Substitutions in a nanobody against a human CUB domain

The starting design was a 124-residue nanobody, modelled against the strands and adjoining loops of a CUB domain from human CUB and sushi domain-containing protein 3.

Target: CPANELRLDSTGVILSPGYPDSYPNLQMCAWSISVEKGYNITMFVEFFQTEKEFDVLQVYDGPNIQSPVLISLSGDYSSAFNITSNGHEVFLQWSADHGNNKKGFRIRYIAF

Starting nanobody: QWQLVESGGGLVQAGGSLRLSCTASGRTDSIILMGWYRQTAGNEREWVAYITRRGITDYADSVKGRFTISRDNAKNTVYLQMNSLKPEDTAVYYCAALVRDPSYSYYGLPYFSWGQGTPVTVSS

Predicted structure:
């Protein structure tokens, strides 16, 4: 699980650790997406299944946790959906504690 | 207010090629990207390819190297060139556009708009 994995490509896929198998306990993972200035980022949440309230993915509209929160994801989402940034940077932070681990998540992104 | 119109589907033998096109008409300035999904009976729609207005592309692993997405911005048209077709590529192919309404607040999430679908059958 990356402490802060930098993603500079204009497309990519972000996976919970162990995906498609269940994610491990006691994880703190982070990803920084940084694309060319003047571009935005759209993220396709293709799959999301985590233990509600305890295992949370925070998505920030900017380079770090000081940035506005775009969305906080926890629980099971039956349909895919999109999240769009207002700038060229997005920060994602995943935390998982003890207990009922699920499949996790698969998030695809593309700069636009 | 605006529409996606697909064309180019049909019947083709394995190893053959088809070219799908999708034209967006009406107010197209809200479109973030266009692309293609496909659906077989009893399954959910599967992503195939995307292209942004600026020409950034991405492809599903199952079609990389065989399919090419391109666009003609003057005509608001995207194309999917499908080469080396396999029976597994048989599906209804849907044009999709991801749309963002810039007049909405921060809570106005982008959404997909869909074409009617064009059947592609690849015979062995």
């Amino acid at each position: 699980c990356p402490a802060n994995e930098l993603r500079l490509d204009s497309t990519g896929v972000i996976l919970s650790p162990g995906y498609p198998d269940s994610y491990p306990n006691l994880q703190m993972c982070a990803w920084s997406i940084s694309v060319e200035k003047g571009y935005n980022i759209t993220m396709f949440v293709e799959f999301f299944q985590t233990e509600k309230e305890f295992d949370v993915l925070q998505v920030y509209d900017g380079p770090n946790i000081q940035s506005p929160v775009l969305i906080s994801l926890s629980g099971d989402y039956s349909s895919a959906f999109n999240i769009t940034s207002n700038g060229h940077e997005v920060f994602l932070q995943w935390s998982a504690d003890h207990g009922n681990n699920k499949k996790g998540f698969r998030i695809r992104y593309i700069a636009f | 207010q605006w529409q996606l119109v697909e064309s180019g589907g049909g019947l083709v033998q394995a190893g053959g090629s088809l070219r799908l096109s999708c034209t967006a008409s009406g107010r197209t300035d809200s479109i973030i990207l266009m692309g293609w999904y496909r659906q077989t009976a009893g399954n959910e729609r599967e992503w195939v390819a995307y292209i942004t207005r600026r020409g950034i592309t991405d492809y599903a692993d199952s079609v990389k190297g065989r399919f090419t997405i391109s666009r003609d911005n003057a005509k608001n048209t995207v194309y999917l060139q499908m080469n080396s077709l396999k029976p597994e590529d048989t599906a209804v192919y849907y044009c999709a556009a991801l749309v963002r309404d810039p007049s909405y607040s921060y809570y106005g999430l982008p959404y997909f708009s869909w074409g009617q679908g064009t059947p592609v059958t690849v015979s062995s």

Numbering runs sequentially along each chain. The nanobody's L33, Y50, L98 and F112 gathered around target F44, while its I32 and T52 lay against the target's own F112. CDR2 also covered target Y39 and I110, and binder W47 and D58 met target R108.

All structures and binding effects were computed, and none was tested experimentally. Each mutant was made from the parent sequence, meaning the best nanobody so far.

The R54->H, R100->N mutant was predicted to be a roughly equivalent binder and was not kept. In CDR2, histidine still touched target Y39 but lacked arginine's hydrogen bond to the target G38 backbone, suggesting that bond was dispensable. Position 100 in CDR3 stayed peripheral.

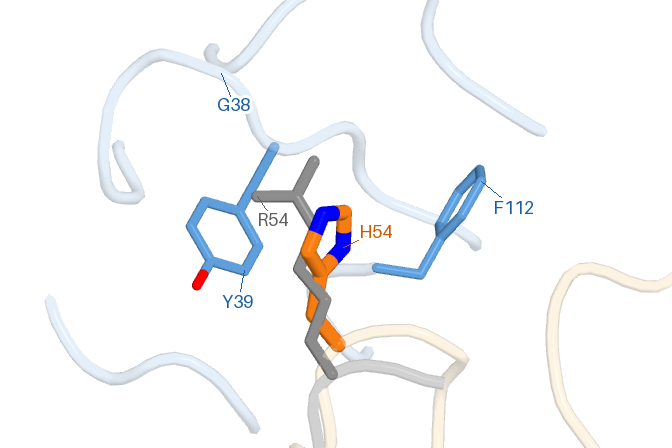
R54->H near target G38, Y39 and F112, with the old side chain gray, the new one orange and target residues blue. In every panel, a dashed line is a polar contact in that particular model; a bond that most other predictions lack is treated as absent in the text.

There was reason to expect that P110->S made binding stronger. The CDR3 proline had only grazed target N82 and T84, whereas serine hydrogen-bonded to T84. Removing proline also frees a backbone NH, which may have helped beside a target strand. This mutant became the parent sequence.

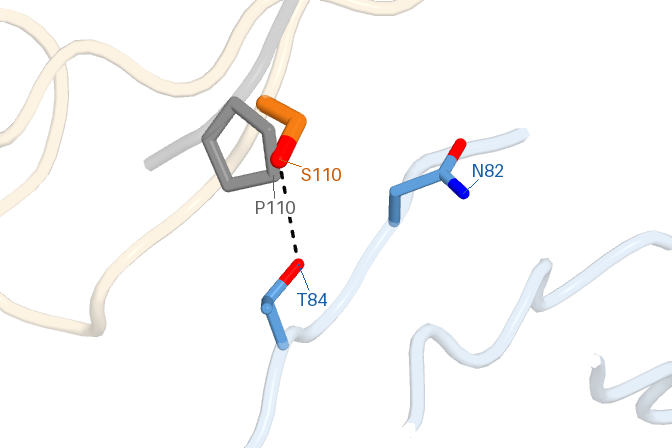
P110->S beside target N82 and T84.

With I56->N, the parent sequence was predicted to remain by far the better binder. The CDR2 isoleucine had nestled among target S10, Y39, I110 and A111, and the mutant could not be placed reliably. A polar amide probably suited this largely nonpolar patch poorly.

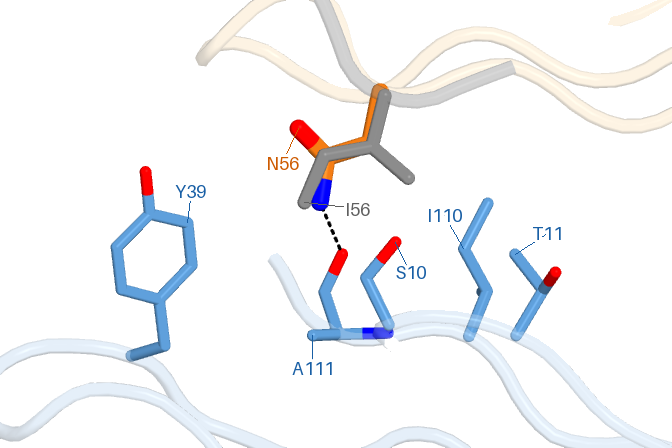
I56->N among target S10, T11, Y39, I110 and A111.

In predicted binding, the T52->I, R54->T mutant was badly impaired. Binder T52 had rested on target I110 and F112, and R54 had reached target G38 and Y39. No dependable arrangement emerged, so crowding at 52 could not be separated from lost reach at 54.

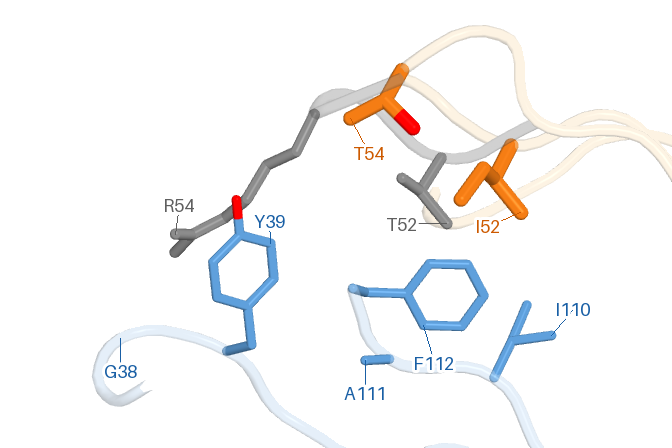
T52->I and R54->T with target G38, Y39, I110, A111 and F112.

The Y107->G, F112->L mutant was expected to bind more tightly, and became the parent sequence. In CDR3, tyrosine had merely brushed target L70, whereas glycine made a backbone hydrogen bond with it, and leucine preserved the contact with target F44. Binder Y106 gained target D61 and P68, although the salt bridge from D58 to target R108 and the bond from S110 to target T84 disappeared. Glycine may have let the loop settle closer, but neither substitution was tested alone.

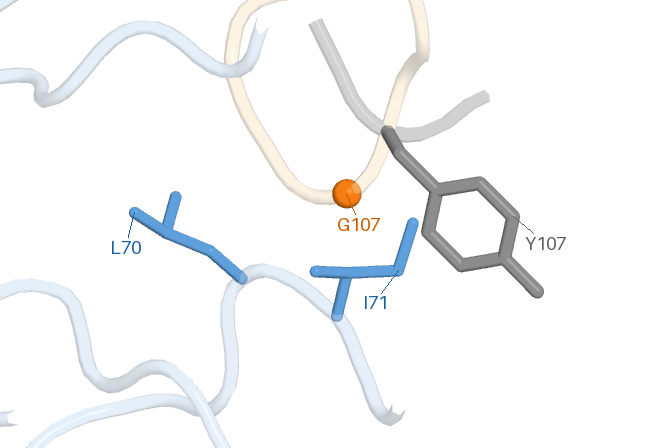
Y107->G near target L70 and I71.

T52->Q with S105->P yielded a binder predicted to grip far less firmly. Binder T52 had touched target I110 and F112, and the S105 backbone had bonded to target N86. The mutant had no trustworthy placement, and either glutamine's length or proline's rigidity could have been responsible.

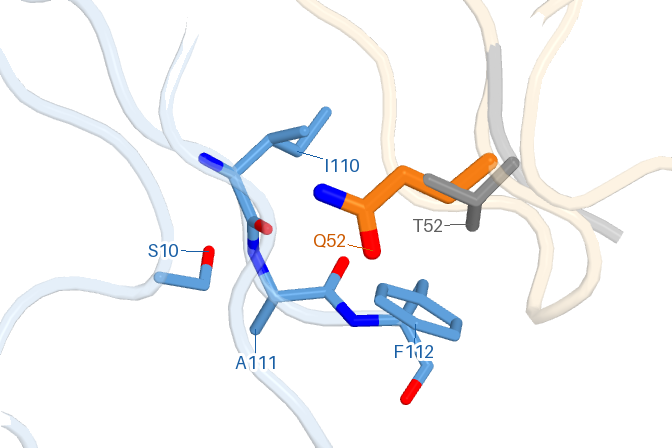
T52->Q laid onto the earlier design's pose, with target S10, I110, A111 and F112.

The T57->H, L98->V mutant, set against the parent sequence, was a weaker binder in the model. Position 57 in CDR2 stayed marginal, while valine in CDR3 kept target N82 but traded T42 for F44. Binder Y106 and L109 lost packing, which perhaps outweighed new hydrogen bonds to target T11 and T84.

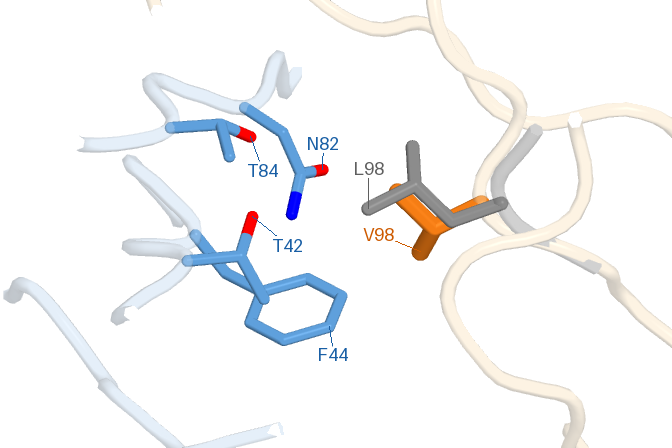
L98->V with target T42, F44, N82 and T84.

There were grounds to expect stronger binding from Y104->R with S110->Y, and both were carried forward. Neither residue at 104 made steady contact. Tyrosine at 110 kept the backbone pairing with target N82 and lay against T84, while binder S105 and Y106 bonded to target N86, and Y106 moved from target D61 and P68 to N40. The new ring seemed the likelier contributor, though an indirect effect of arginine remained possible.

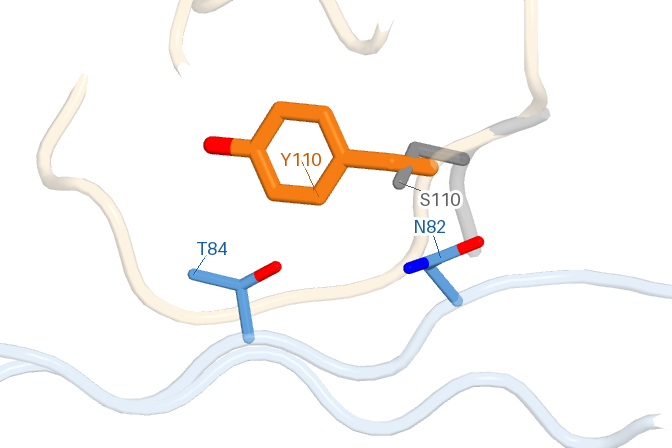
S110->Y beside target N82 and T84.

Against R54->F with Y110->Q, the parent sequence was predicted to be much the better binder. Phenylalanine still touched target Y39 and F112 but could not bond to G38. Glutamine retained the pairing with target N82 and replaced packing against T84 with a hydrogen bond. These modest changes did not readily explain so large a drop.

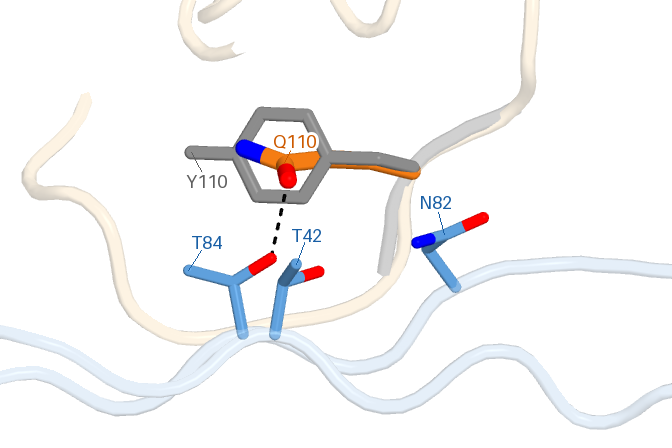
Y110->Q with target T42, N82 and T84.

Modelled binding was severely impaired by I56->L. Isoleucine's fit against target S10, Y39, I110 and A111 gave way to an uncertain placement. Since leucine is similarly hydrophobic and asparagine had also failed, the site appeared to need isoleucine's beta-branched shape.

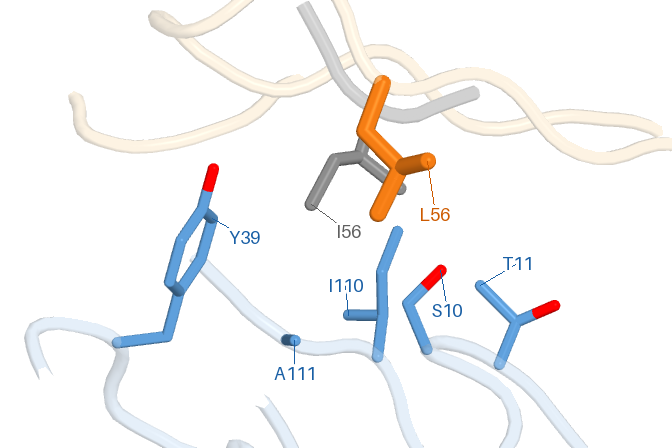
I56->L among target S10, T11, Y39, I110 and A111.

The D58->N, L98->S mutant was expected to bind far less tightly. Aspartate had contacted target T11 and leucine had covered target T42 and N82, but no convincing complex emerged without them. Lost charge, lost nonpolar bulk or both may have mattered.

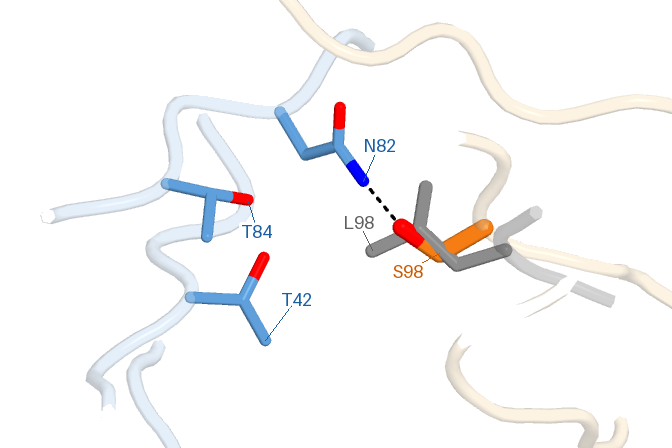
L98->S with target T42, N82 and T84.

Y106->E with G107->D gave a much looser predicted grip. Tyrosine had leaned on target N40 and F112, and both backbones had bonded to target N86. Neither acidic replacement held a contact, and binder G108 and L109 let go of target T84 and F81. Adjacent negative charges or reduced flexibility may have dislodged the loop.

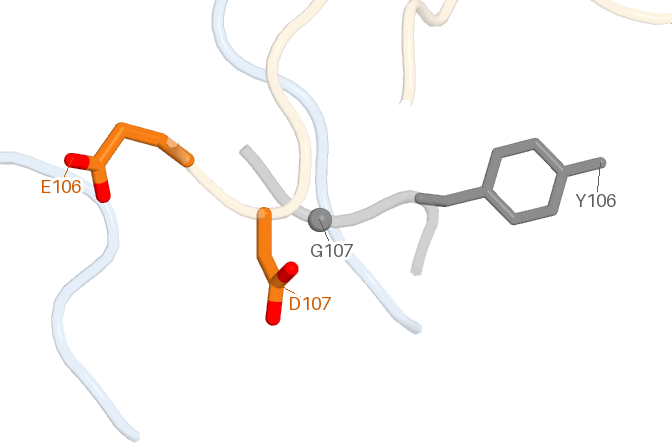
Y106->E and G107->D, with the old binder laid onto the new pose and no target residue near enough to draw.

The S105->D, Y110->L mutant was computed to be a weaker binder than the parent sequence. Aspartate lost serine's bond to target N86, and leucine kept the backbone pairing with target N82 without covering T84. Binder Y106 also lost its contacts, suggesting that this stretch of CDR3 had loosened.

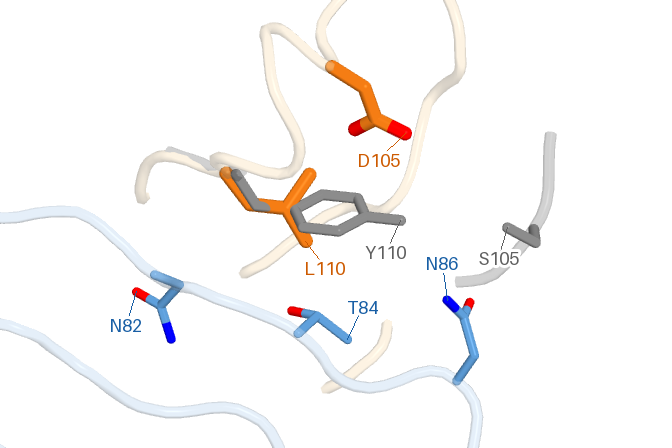
Y110->L and S105->D with target N82, T84 and N86.

T52->S was expected to make binding neither appreciably stronger nor weaker, and threonine stayed. Serine kept target F112 but lost target I110, so threonine's methyl group apparently contributed little.

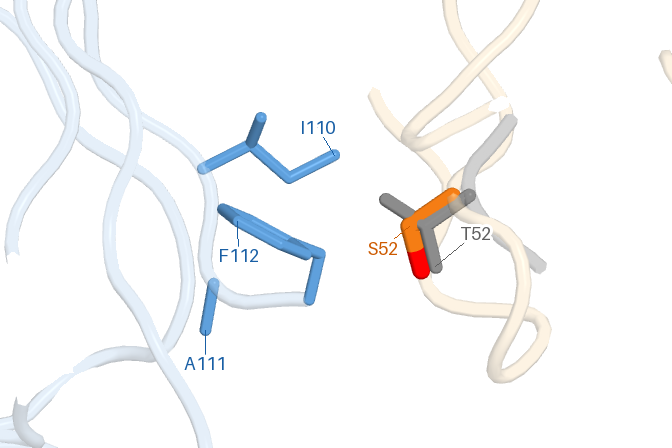
T52->S near target I110, A111 and F112.

L109->M left the parent sequence far ahead in predicted binding. The CDR3 leucine had sat against target F81, whereas methionine found no lasting contact. A compact, branched side chain probably anchored the loop better than a flexible one.

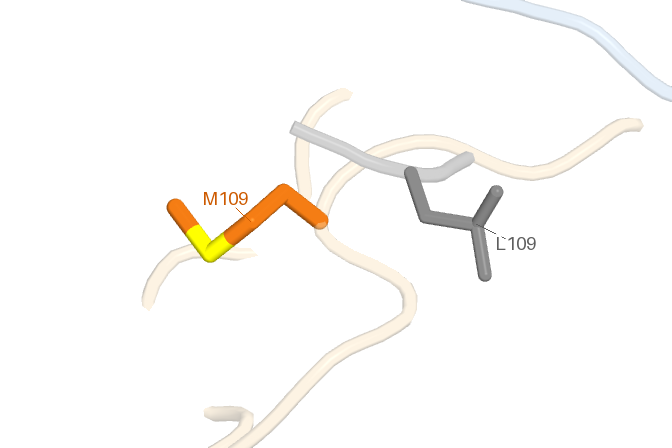
L109->M, with the old binder laid onto the new pose and no target residue within drawing range.

Computed binding was heavily impaired by G108->P. Glycine had paired with the backbone of target T84, but proline made no stable contact, and binder S105 and Y106 lost their bonds to target N86. Proline lacks a backbone NH and restricts the chain, either of which could have disrupted the pairing.

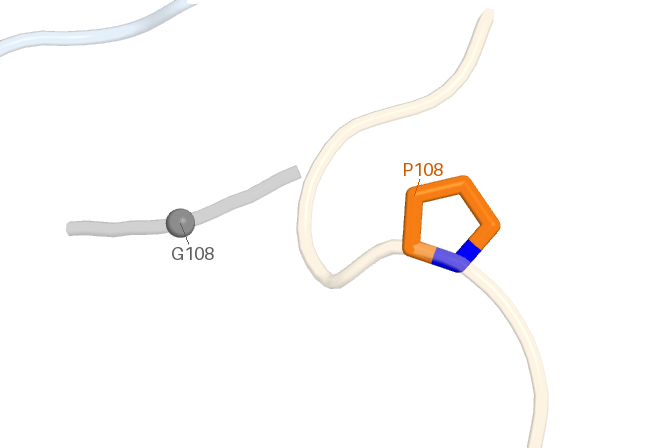
G108->P, with the old binder laid onto the new pose and no target residue close enough to show.

The L98->T, Y110->I mutant was expected to bind much less tightly. Leucine had covered target T42 and N82, and tyrosine had engaged target N82 and T84. The mutant's position was unresolved, though smaller, beta-branched residues may have covered these strands poorly.

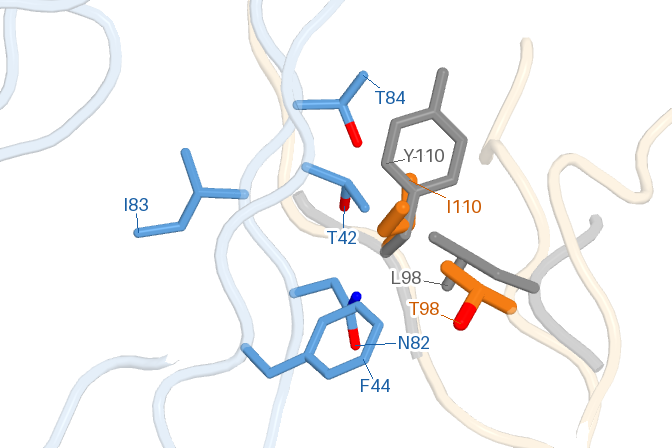
Y110->I and L98->T with target T42, F44, N82, I83 and T84.

The best design overall carried Y104->R, Y107->G, P110->Y (by way of serine) and F112->L. It was predicted to bind far better than the start, with a confidently modelled interface.

Final nanobody: QWQLVESGGGLVQAGGSLRLSCTASGRTDSIILMGWYRQTAGNEREWVAYITRRGITDYADSVKGRFTISRDNAKNTVYLQMNSLKPEDTAVYYCAALVRDPSRSYGGLYYLSWGQGTPVTVSS

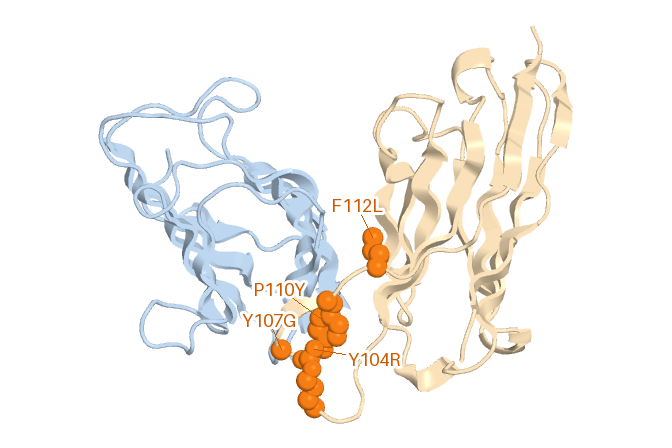
The final complex, with the target pale blue, the binder pale orange and side chains that differ from the start as orange spheres.

The predictions favored a CDR3 running along target F81 to N86, with the backbones of binder G108 and Y110 paired to target T84 and N82. On the binder, they preferred serine at 105 for hydrogen bonding, tyrosines at 106 and 110 for packing, glycines at 107 and 108, and leucines at 98 and 109, although many of these preferences came from paired substitutions.

In CDR2 they favored isoleucine at 56 against target Y39 and I110, and a small hydroxyl residue at 52, while 54 tolerated histidine. Binder L33 and Y50 remained over target F44 but were never varied. The clearest things to avoid were proline at binder 108 and even conservative replacement of I56 or L109, with less direct evidence against acidic residues at 105 to 107, larger ones at 52 and smaller ones at 98.